# A nanobody against the UPF0235 protein Dalk_4809

The starting design was a nanobody with no well-defined position on its target, the UPF0235 protein Dalk_4809 from Desulfobacterales. All structures and binding outcomes described here were estimated by computation, and none has been measured.

Target sequence: MMPGLVAEKDGGLVFPIKVLPRSSVNAVVGLQDGALKIKLKAPPVGGAANKMCIQFLAKTLKLPKSSIKILSGETGRSKQIMVRPREEGSKKELARLRKIIEELAV

Starting nanobody: EVQLVESGGGLVQTGGSLRLSCTASGSLSSFGNMGWYRQVPGTQYELVAGITLDGSTYYEDSVKGRFTISRDNAKNTLYLQMNSLKPEDTGMYYCAGREVDTGERSWGQGTQVTVSS

Here is the predicted structure of the unmutated complex.
């Protein structure tokens, strides 16, 4: 269990990320300063990196894109992400998502 | 390209200790975050402990307080100190590291840990 990486809020999970745009790959590359460090191919312009970030997280967490929101940091590299389970109120889904997110940090 | 090689596994009695080592053939700095995984045959890999490039550490609940992960970049070695071992800690232990450029995980070949009653 990784203390402080993932918080439960409003039936979803909140976690910080740090985005490196204009990369050669879309990948989680670890943890930096308590945030998931994510490389994205998209350029650092407007919504391109944000759109690719949501697509990447949706695929990685096996969630629809609508279940993922950027809560803060839309214009910066450091962002707060909220994800919600496919089934509202599912504790089993929250545990699955938390485990995947925490394991991505390593 | 950079290879990870584990050592330090073996047979130990309940309550005993082992120190696992994972040595990189090149520079350990090729990896950002690193960790130790374990597998009981027929099961999935389980993250046991992780360490980030900035030194933050992570432990699975069942090992917290008993295991300590550490990283020595000068010696190109990742360690797992395993104390107060229990039979349920038995398994094949793998060192893994995330390449800083690609995010791909490189794995060692594993070292067996067997804890007897």
């Amino acid at each position: 269990m990784m203390p402080g990486l993932v918080a439960e809020k409003d039936g979803g999970l909140v976690f910080p990320i740090k985005v490196l745009p204009r990369s050669s790959v879309n990948a989680v590359v670890g943890l930096q300063d308590g945030a998931l460090k994510i490389k994205l191919k998209a350029p650092p312009v407007g919504g391109a990196a944000n759109k690719m970030c949501i697509q990447f997280l949706a695929k990685t967490l096996k969630l629809p894109k609508s279940s993922i929101k950027i809560l803060s940091g839309e214009t910066g590299r450091s962002k707060q992400i909220m994800v919600r389970p496919r089934e509202e109120g599912s504790k089993k889904e929250l545990a699955r998502l938390r485990k995947i997110i925490e394991e991505l940090a390593v | 390209e950079v290879q990870l090689v584990e050592s330090g596994g073996g047979l130990v009695q309940t309550g005993g200790s082992l120190r696992l080592s994972c040595t990189a053939s090149g520079s350990l700095s090729s990896f950002g975050n690193m960790g130790w995984y374990r597998q009981v045959p027929g099961t999935q890999y389980e993250l046991v402990a992780g360490i980030t490039l900035d030194g933050s550490t992570y432990y699975e609940d069942s090992v917290k307080g008993r295991f300590t992960i550490s990283r020595d970049n000068a010696k190109n070695t990742l360690y797992l100190q395993m104390n107060s071992l229990k039979p349920e800690d038995t398994g094949m232990y793998y060192c893994a590291g995330r390449e800083v450029d690609t995010g791909e995980r490189s794995w060692g070949q594993g070292t067996q840990v067997t804890v007897s009653s």

Residues are numbered sequentially along each chain, not by an antibody scheme. Each design was made from the running best, initially the starting nanobody, and compared with it. Mutations were carried forward only when a design became the running best.

## The binder's CDR1 and CDR2

The first design, T52Q/Y58R in CDR2, ranked worse than the start. It put a longer amide in place of threonine and a positive charge in place of an aromatic ring. Neither design settled into a reliable pose, so no contact explained the difference.

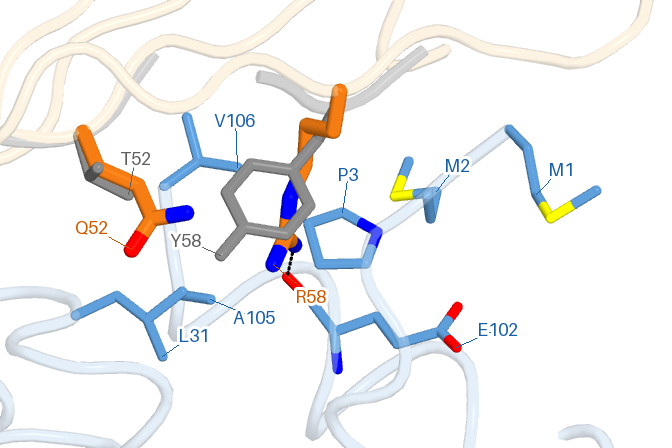
T52Q/Y58R with target Met2, Leu31 and Val106; in the close-ups, old side chains are gray, new ones orange and target residues blue. Dashes in these pictures mark polar contacts in a single prediction; only those that persist from model to model count as bonds in the text.

G35Y, in CDR1, was predicted to diminish binding. A large ring needs room that glycine does not, but with the pose still uncertain, the cause could not be traced.

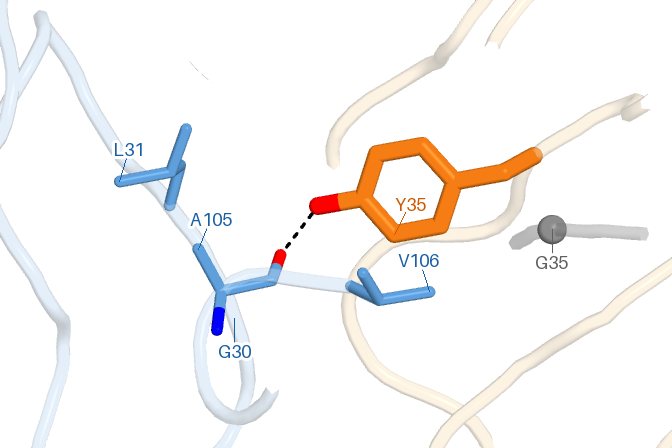
G35Y with target Gly30, Leu31, Ala105 and Val106.

N33S/G50M was computed to be favorable and became the running best. A defined pose now emerged. In CDR1, Ser33 hydrogen-bonded to the backbone of target Ala105 and touched Val106, the last residue of that chain. In CDR2, Met50 lay against target Met2, Leu31, Ala105 and Val106. Its flexible, nonpolar side chain plausibly filled a hydrophobic space that glycine could not, though the two mutations' contributions were not separated.

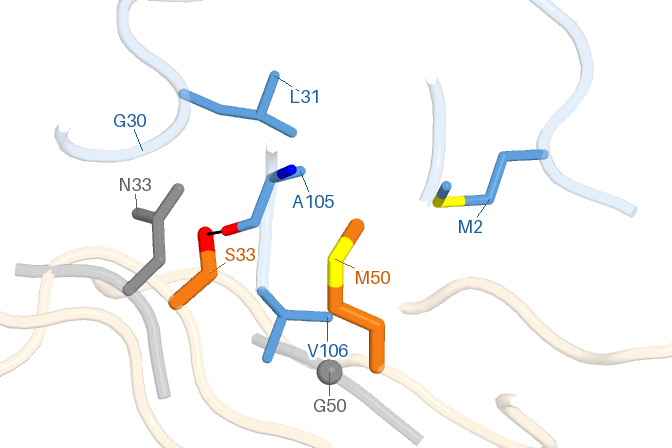
N33S/G50M with target Met2, Leu31, Ala105 and Val106.

## CDR3 and the neighboring loops

V100I, in CDR3, left predicted binding about the same and was not kept. Val100 had only grazed target Val29 and Lys39, while Ile100 made a hydrogen bond to Lys39 through its backbone. Such a bond needs no particular side chain, and the extra carbon brought no evident benefit.

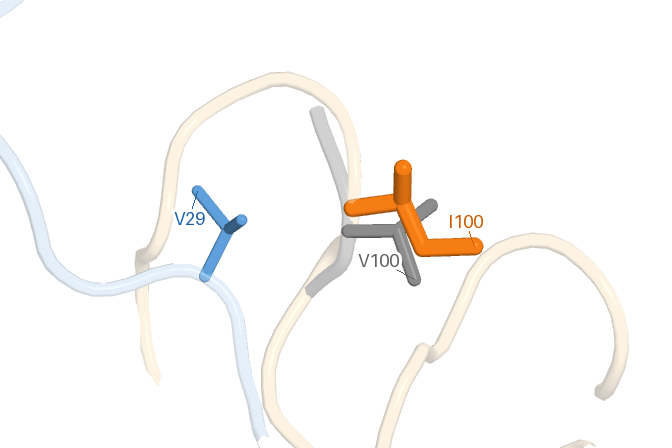
V100I with target Val29.

S33W/M50L produced a large predicted loss. The pose became uncertain, leaving no dependable replacement for Ser33's hydrogen bond or Met50's hydrophobic contacts. Tryptophan may have been too bulky, or the shorter, branched leucine may have fitted poorly; the pair could not distinguish these possibilities.

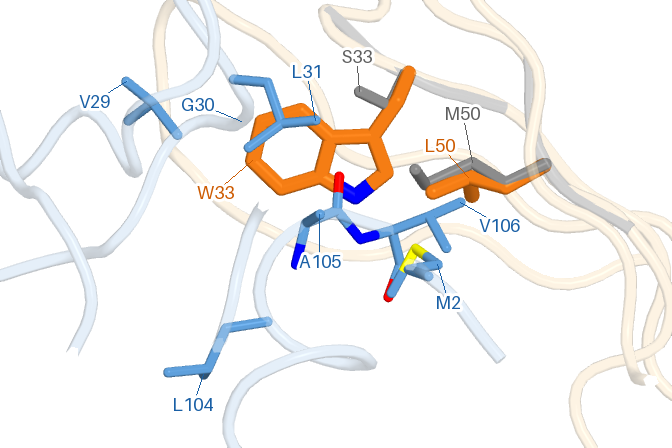
S33W/M50L laid onto the earlier design's pose, with target Met2, Leu31, Ala105 and Val106.

With G32D, in CDR1, the nanobody was expected to be a much weaker binder. Gly32 had made only glancing contact with target Val29, yet the aspartate variant had no reliable pose. A charge beside this nonpolar residue may have been costly, or the loop may have needed glycine's backbone freedom.

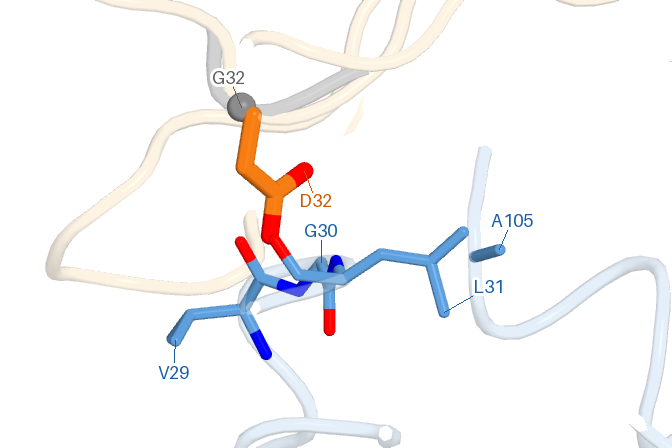
G32D laid onto the earlier design's pose, with target Val29, Gly30 and Leu31.

R98Q, in CDR3, ranked far worse. Arg98 had hydrogen-bonded to the backbone of target Glu103 and Leu104 and rested against Val106. Carbonyl groups at the end of a helix lack their usual partners and make good acceptors for arginine. Glutamine, shorter and neutral, probably could not serve them as well, and no clear pose remained.

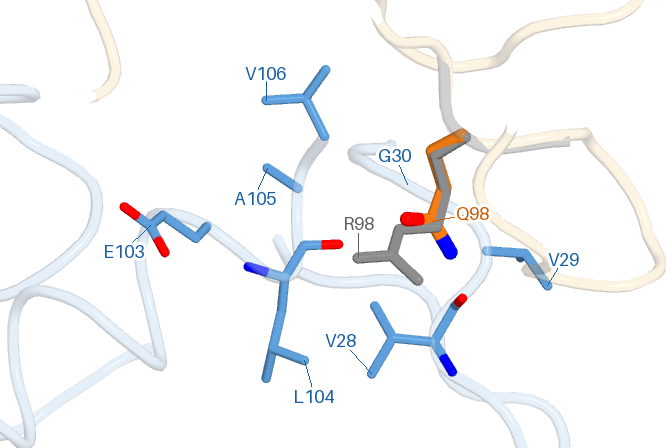
R98Q laid onto the earlier design's pose, with target Glu103, Leu104 and Val106.

E99D, also in CDR3, was predicted to boost binding and joined the running best. Both acids merely brushed target Val29, and the contact changes lay elsewhere. Binder Asp101 gained a salt bridge to target Lys39, while in the framework Glu60 hydrogen-bonded to the backbone of target Met1 and Asp61 met Pro3. Binder Tyr58 lost contact with target Met2. The shorter side chain may have acted indirectly, by adjusting the loop and the way the nanobody sat.

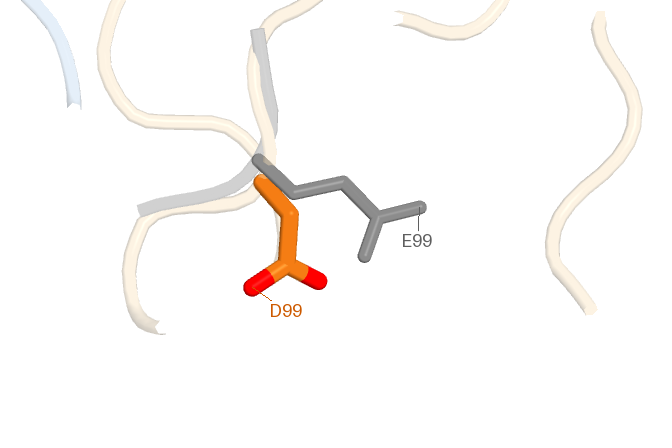
E99D, with no target residue close enough to be drawn.

## Around the target's last helix

S33P was computed to be strongly unfavorable. In the running best, Ser33 now hydrogen-bonded to the backbone of both target Leu31 and Ala105, as well as touching Val106. Proline has no hydroxyl or backbone NH and restricts a loop's shape, any of which might explain why the pose became uncertain.

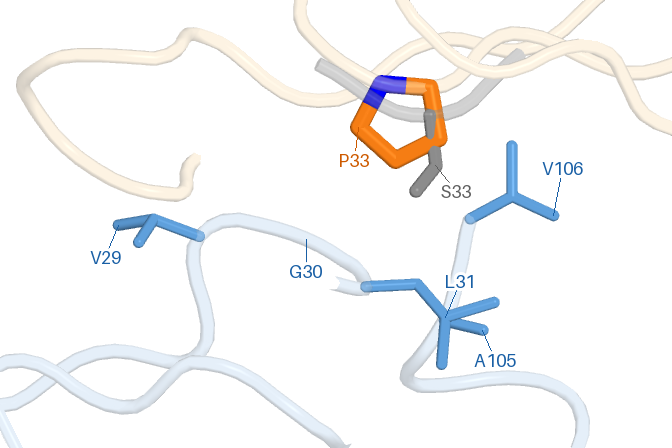
S33P with target Leu31, Ala105 and Val106.

A large predicted loss followed R98M. Methionine lay against target Val29, Ala105 and Val106 but could not reproduce arginine's hydrogen bonds to Glu103 and Leu104. Binder Tyr37 also lost contact with target Glu103, and Glu60 and Asp61 released the target's N-terminus, although Tyr58 regained Met2. Nonpolar contact seemed a poor substitute for the polar bonds.

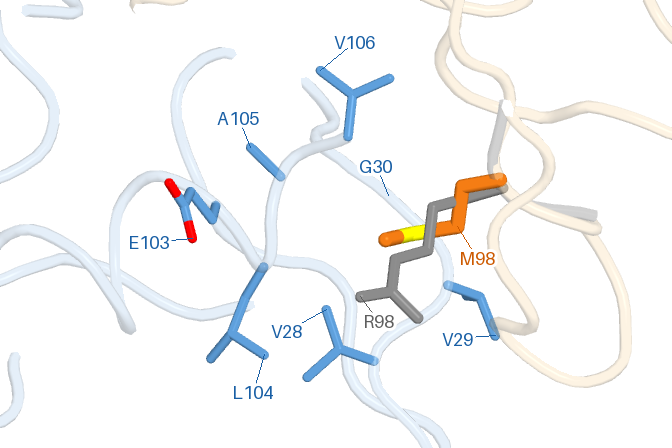
R98M with target Val29, Glu103, Leu104, Ala105 and Val106.

R98K was predicted to diminish binding sharply. Lysine kept the charge and touched target Val28, Val29, Leu104, Ala105 and Val106, yet the hydrogen bonds to the helix backbone were absent. Again binder Glu60 and Asp61 lost their contacts while Tyr58 returned to target Met2. Together, the replacements at position 98 suggested a need for arginine's flat guanidinium group, which can donate to several acceptors at once.

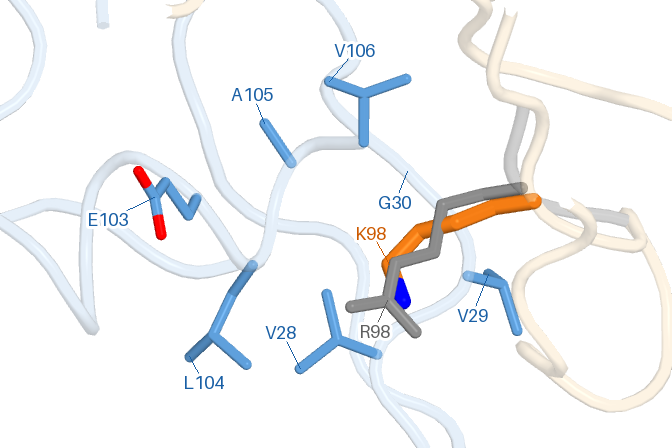
R98K with target Val28, Val29, Glu103, Leu104 and Val106.

## The surface around target Leu31

Y58M, in CDR2, gave a predicted gain and became part of the running best. Tyr58 had leaned on target Leu31; Met58 kept that contact and also reached Leu5. A flexible, nonpolar chain probably conformed to the two leucines better than a rigid ring did.

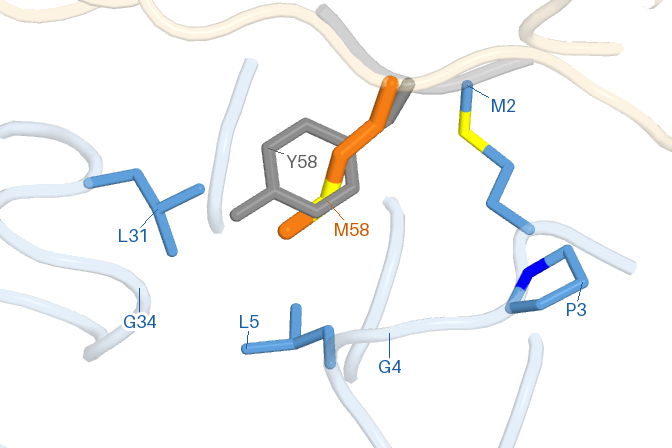
Y58M with target Met2, Leu5 and Leu31.

T52S/D101Q ranked about level with the running best and was set aside. Ser52 touched target Leu31 as threonine had. Gln101 kept the backbone hydrogen bond to target Lys39 and exchanged the salt bridge for a neutral hydrogen bond. Binder Ser33 lost its bond to target Leu31 but touched Gly30, and Met58 added contacts with target Gly4 and Gly34. The salt bridge appeared replaceable, though the two mutations could have offset each other.

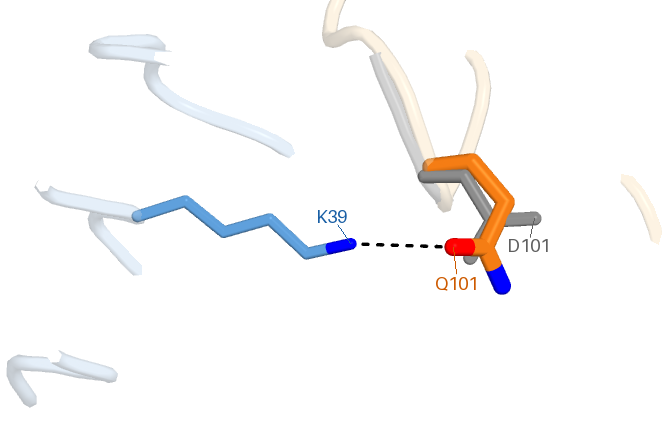
D101Q with target Lys39.

The T52I design was expected to be a far weaker binder. Isoleucine still touched target Leu31, but binder Ser33 lost its hydrogen bond to that residue, and Met58 lost both Leu5 and Leu31. A new contact between binder Arg98 and target Leu104 did not compensate. Since serine had been tolerated in the preceding pair, position 52 seemed to suit a small hydroxyl-bearing residue, with a larger one perhaps displacing its neighbors.

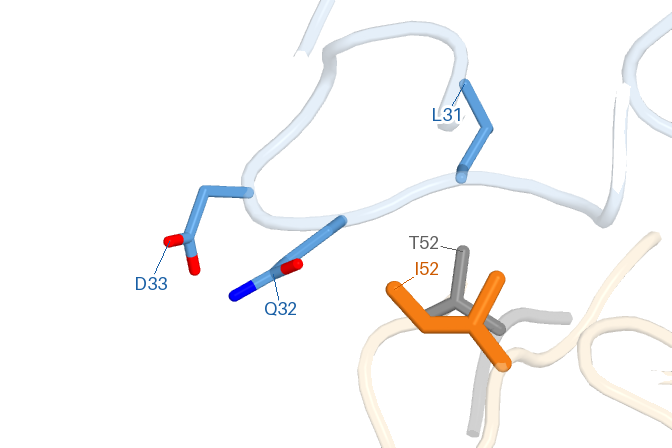
T52I with target Leu31, Gln32 and Asp33.

S33D was computed to be highly unfavorable, and its pose was unresolved. Serine's hydroxyl can donate a hydrogen bond, whereas a carboxylate normally only accepts. Aspartate would therefore be a poor partner for carbonyl oxygens along the backbone of target Leu31 and Ala105, where Ser33 had bonded.

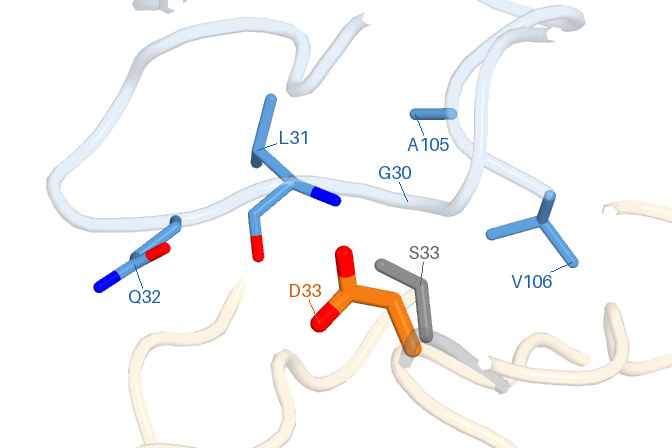
S33D laid onto the earlier design's pose, with target Leu31, Ala105 and Val106.

## The flanks of CDR1 and CDR3

L28I, in CDR1, made essentially no difference to predicted binding and was not retained. Neither leucine nor its isomer held a lasting contact with the target, consistent with a position outside the interface.

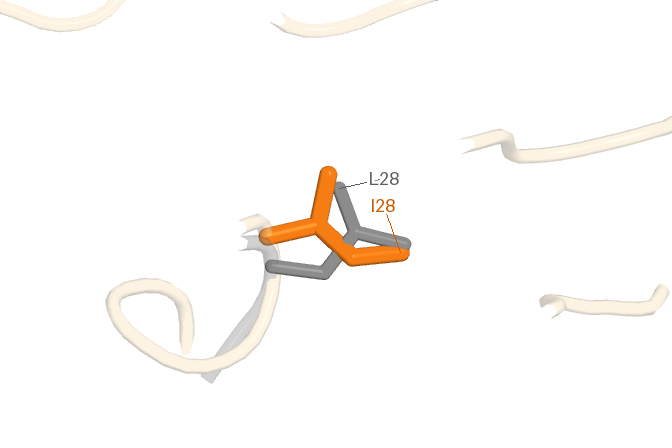
L28I, with no target residue close enough to be drawn.

R105G, in CDR3, brought a large predicted loss. Arg105 had hydrogen-bonded to the backbone of target Glu103 and Val106 and lain against Val106, while glycine made no stable contact. In the framework, Tyr37 lost its contact with target Glu103 and its bond to Val106, and Tyr45 lost its bond to Lys99. Binder Leu53 gained contacts with target Gly30 and Leu31, including a backbone hydrogen bond, but these apparently could not replace the hold on the helix.

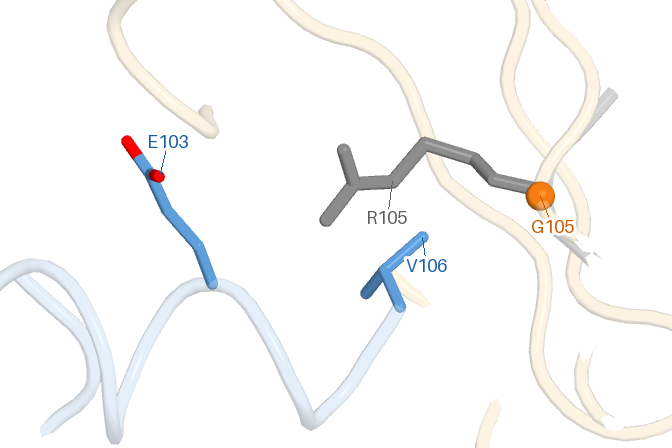
R105G with target Glu103 and Val106.

T102N/R105N ranked much worse and had no dependable pose. Binder Thr102 had only skimmed target Val25, Ala27 and Val29, whereas Arg105 had bonded directly to the helix end. The glycine result made the loss of arginine the likelier cause, since asparagine has neither its reach nor its charge, but T102N could also have contributed.

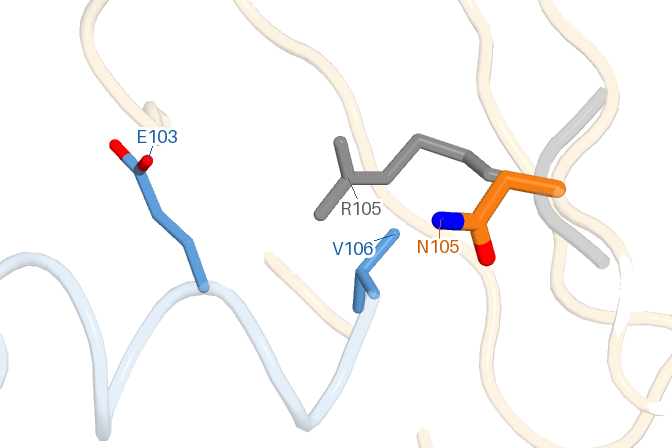
R105N laid onto the earlier design's pose, with target Glu103 and Val106.

S33H was predicted to diminish binding greatly, again leaving the pose undefined. Histidine can donate hydrogen bonds, but its ring probably did not fit where serine had bridged the backbone of target Leu31 and Ala105. The replacements tried at position 33 were all consistent with a tight site suited to a small hydrogen-bond donor.

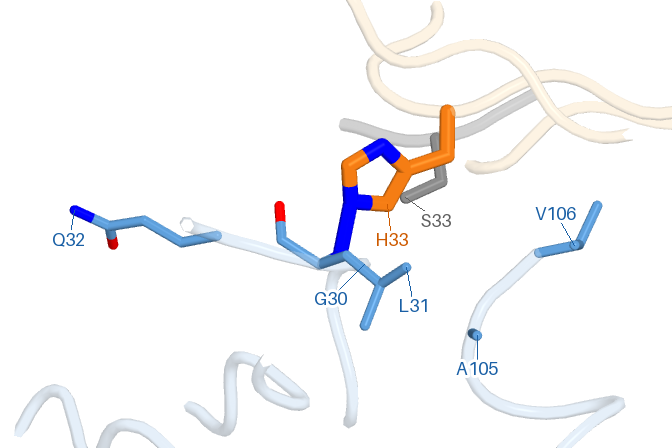
S33H laid onto the earlier design's pose, with target Leu31, Ala105 and Val106.

## The interface as a whole

The best design overall carried N33S/G50M/Y58M/E99D. It ranked far better than the start, and its predicted interface was of moderate confidence.

Final nanobody: EVQLVESGGGLVQTGGSLRLSCTASGSLSSFGSMGWYRQVPGTQYELVAMITLDGSTMYEDSVKGRFTISRDNAKNTLYLQMNSLKPEDTGMYYCAGRDVDTGERSWGQGTQVTVSS

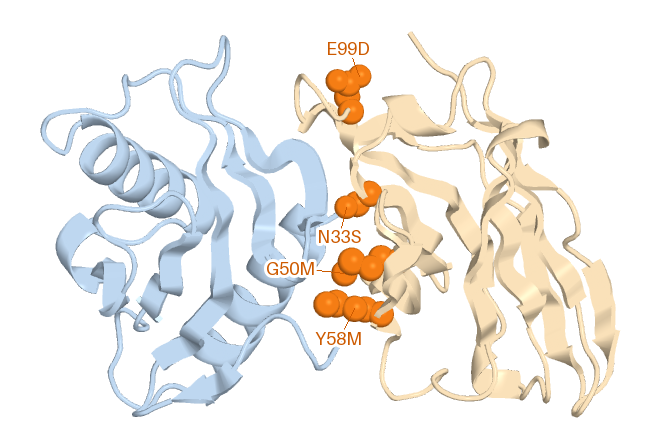
The final complex, with the target pale blue, the binder pale orange and the side chains that differ from the start shown as orange spheres.

The predictions favored a binder that surrounded the end of the target's last helix and offered hydrogen bonds to its backbone. Binder Arg98 and Arg105 served target Glu103, Leu104 and Val106, while the small Ser33 linked target Ala105 and Leu31. Framework Tyr37, Gln44 and Tyr45 extended the contact along the helix, though they were never varied.

Beside this polar site, the predictions favored flexible, nonpolar side chains: Met50, introduced together with Ser33, against target Met2, Ala105 and Val106, and Met58 against target Leu5 and Leu31. Position 52 suited threonine, and possibly serine. At the edges, aspartate was preferred to glutamate at position 99, apparently indirectly, and a neutral hydrogen-bonding residue seemed acceptable at position 101, opposite target Lys39.

The changes to avoid, by these predictions, were replacing either arginine (even with lysine at position 98), putting a bulky, acidic or proline residue at position 33, introducing aspartate at Gly32, and enlarging Thr52 to isoleucine. Nonpolar contact was favored where it added to the hydrogen bonds with the target's backbone, and disfavored where it came at their expense.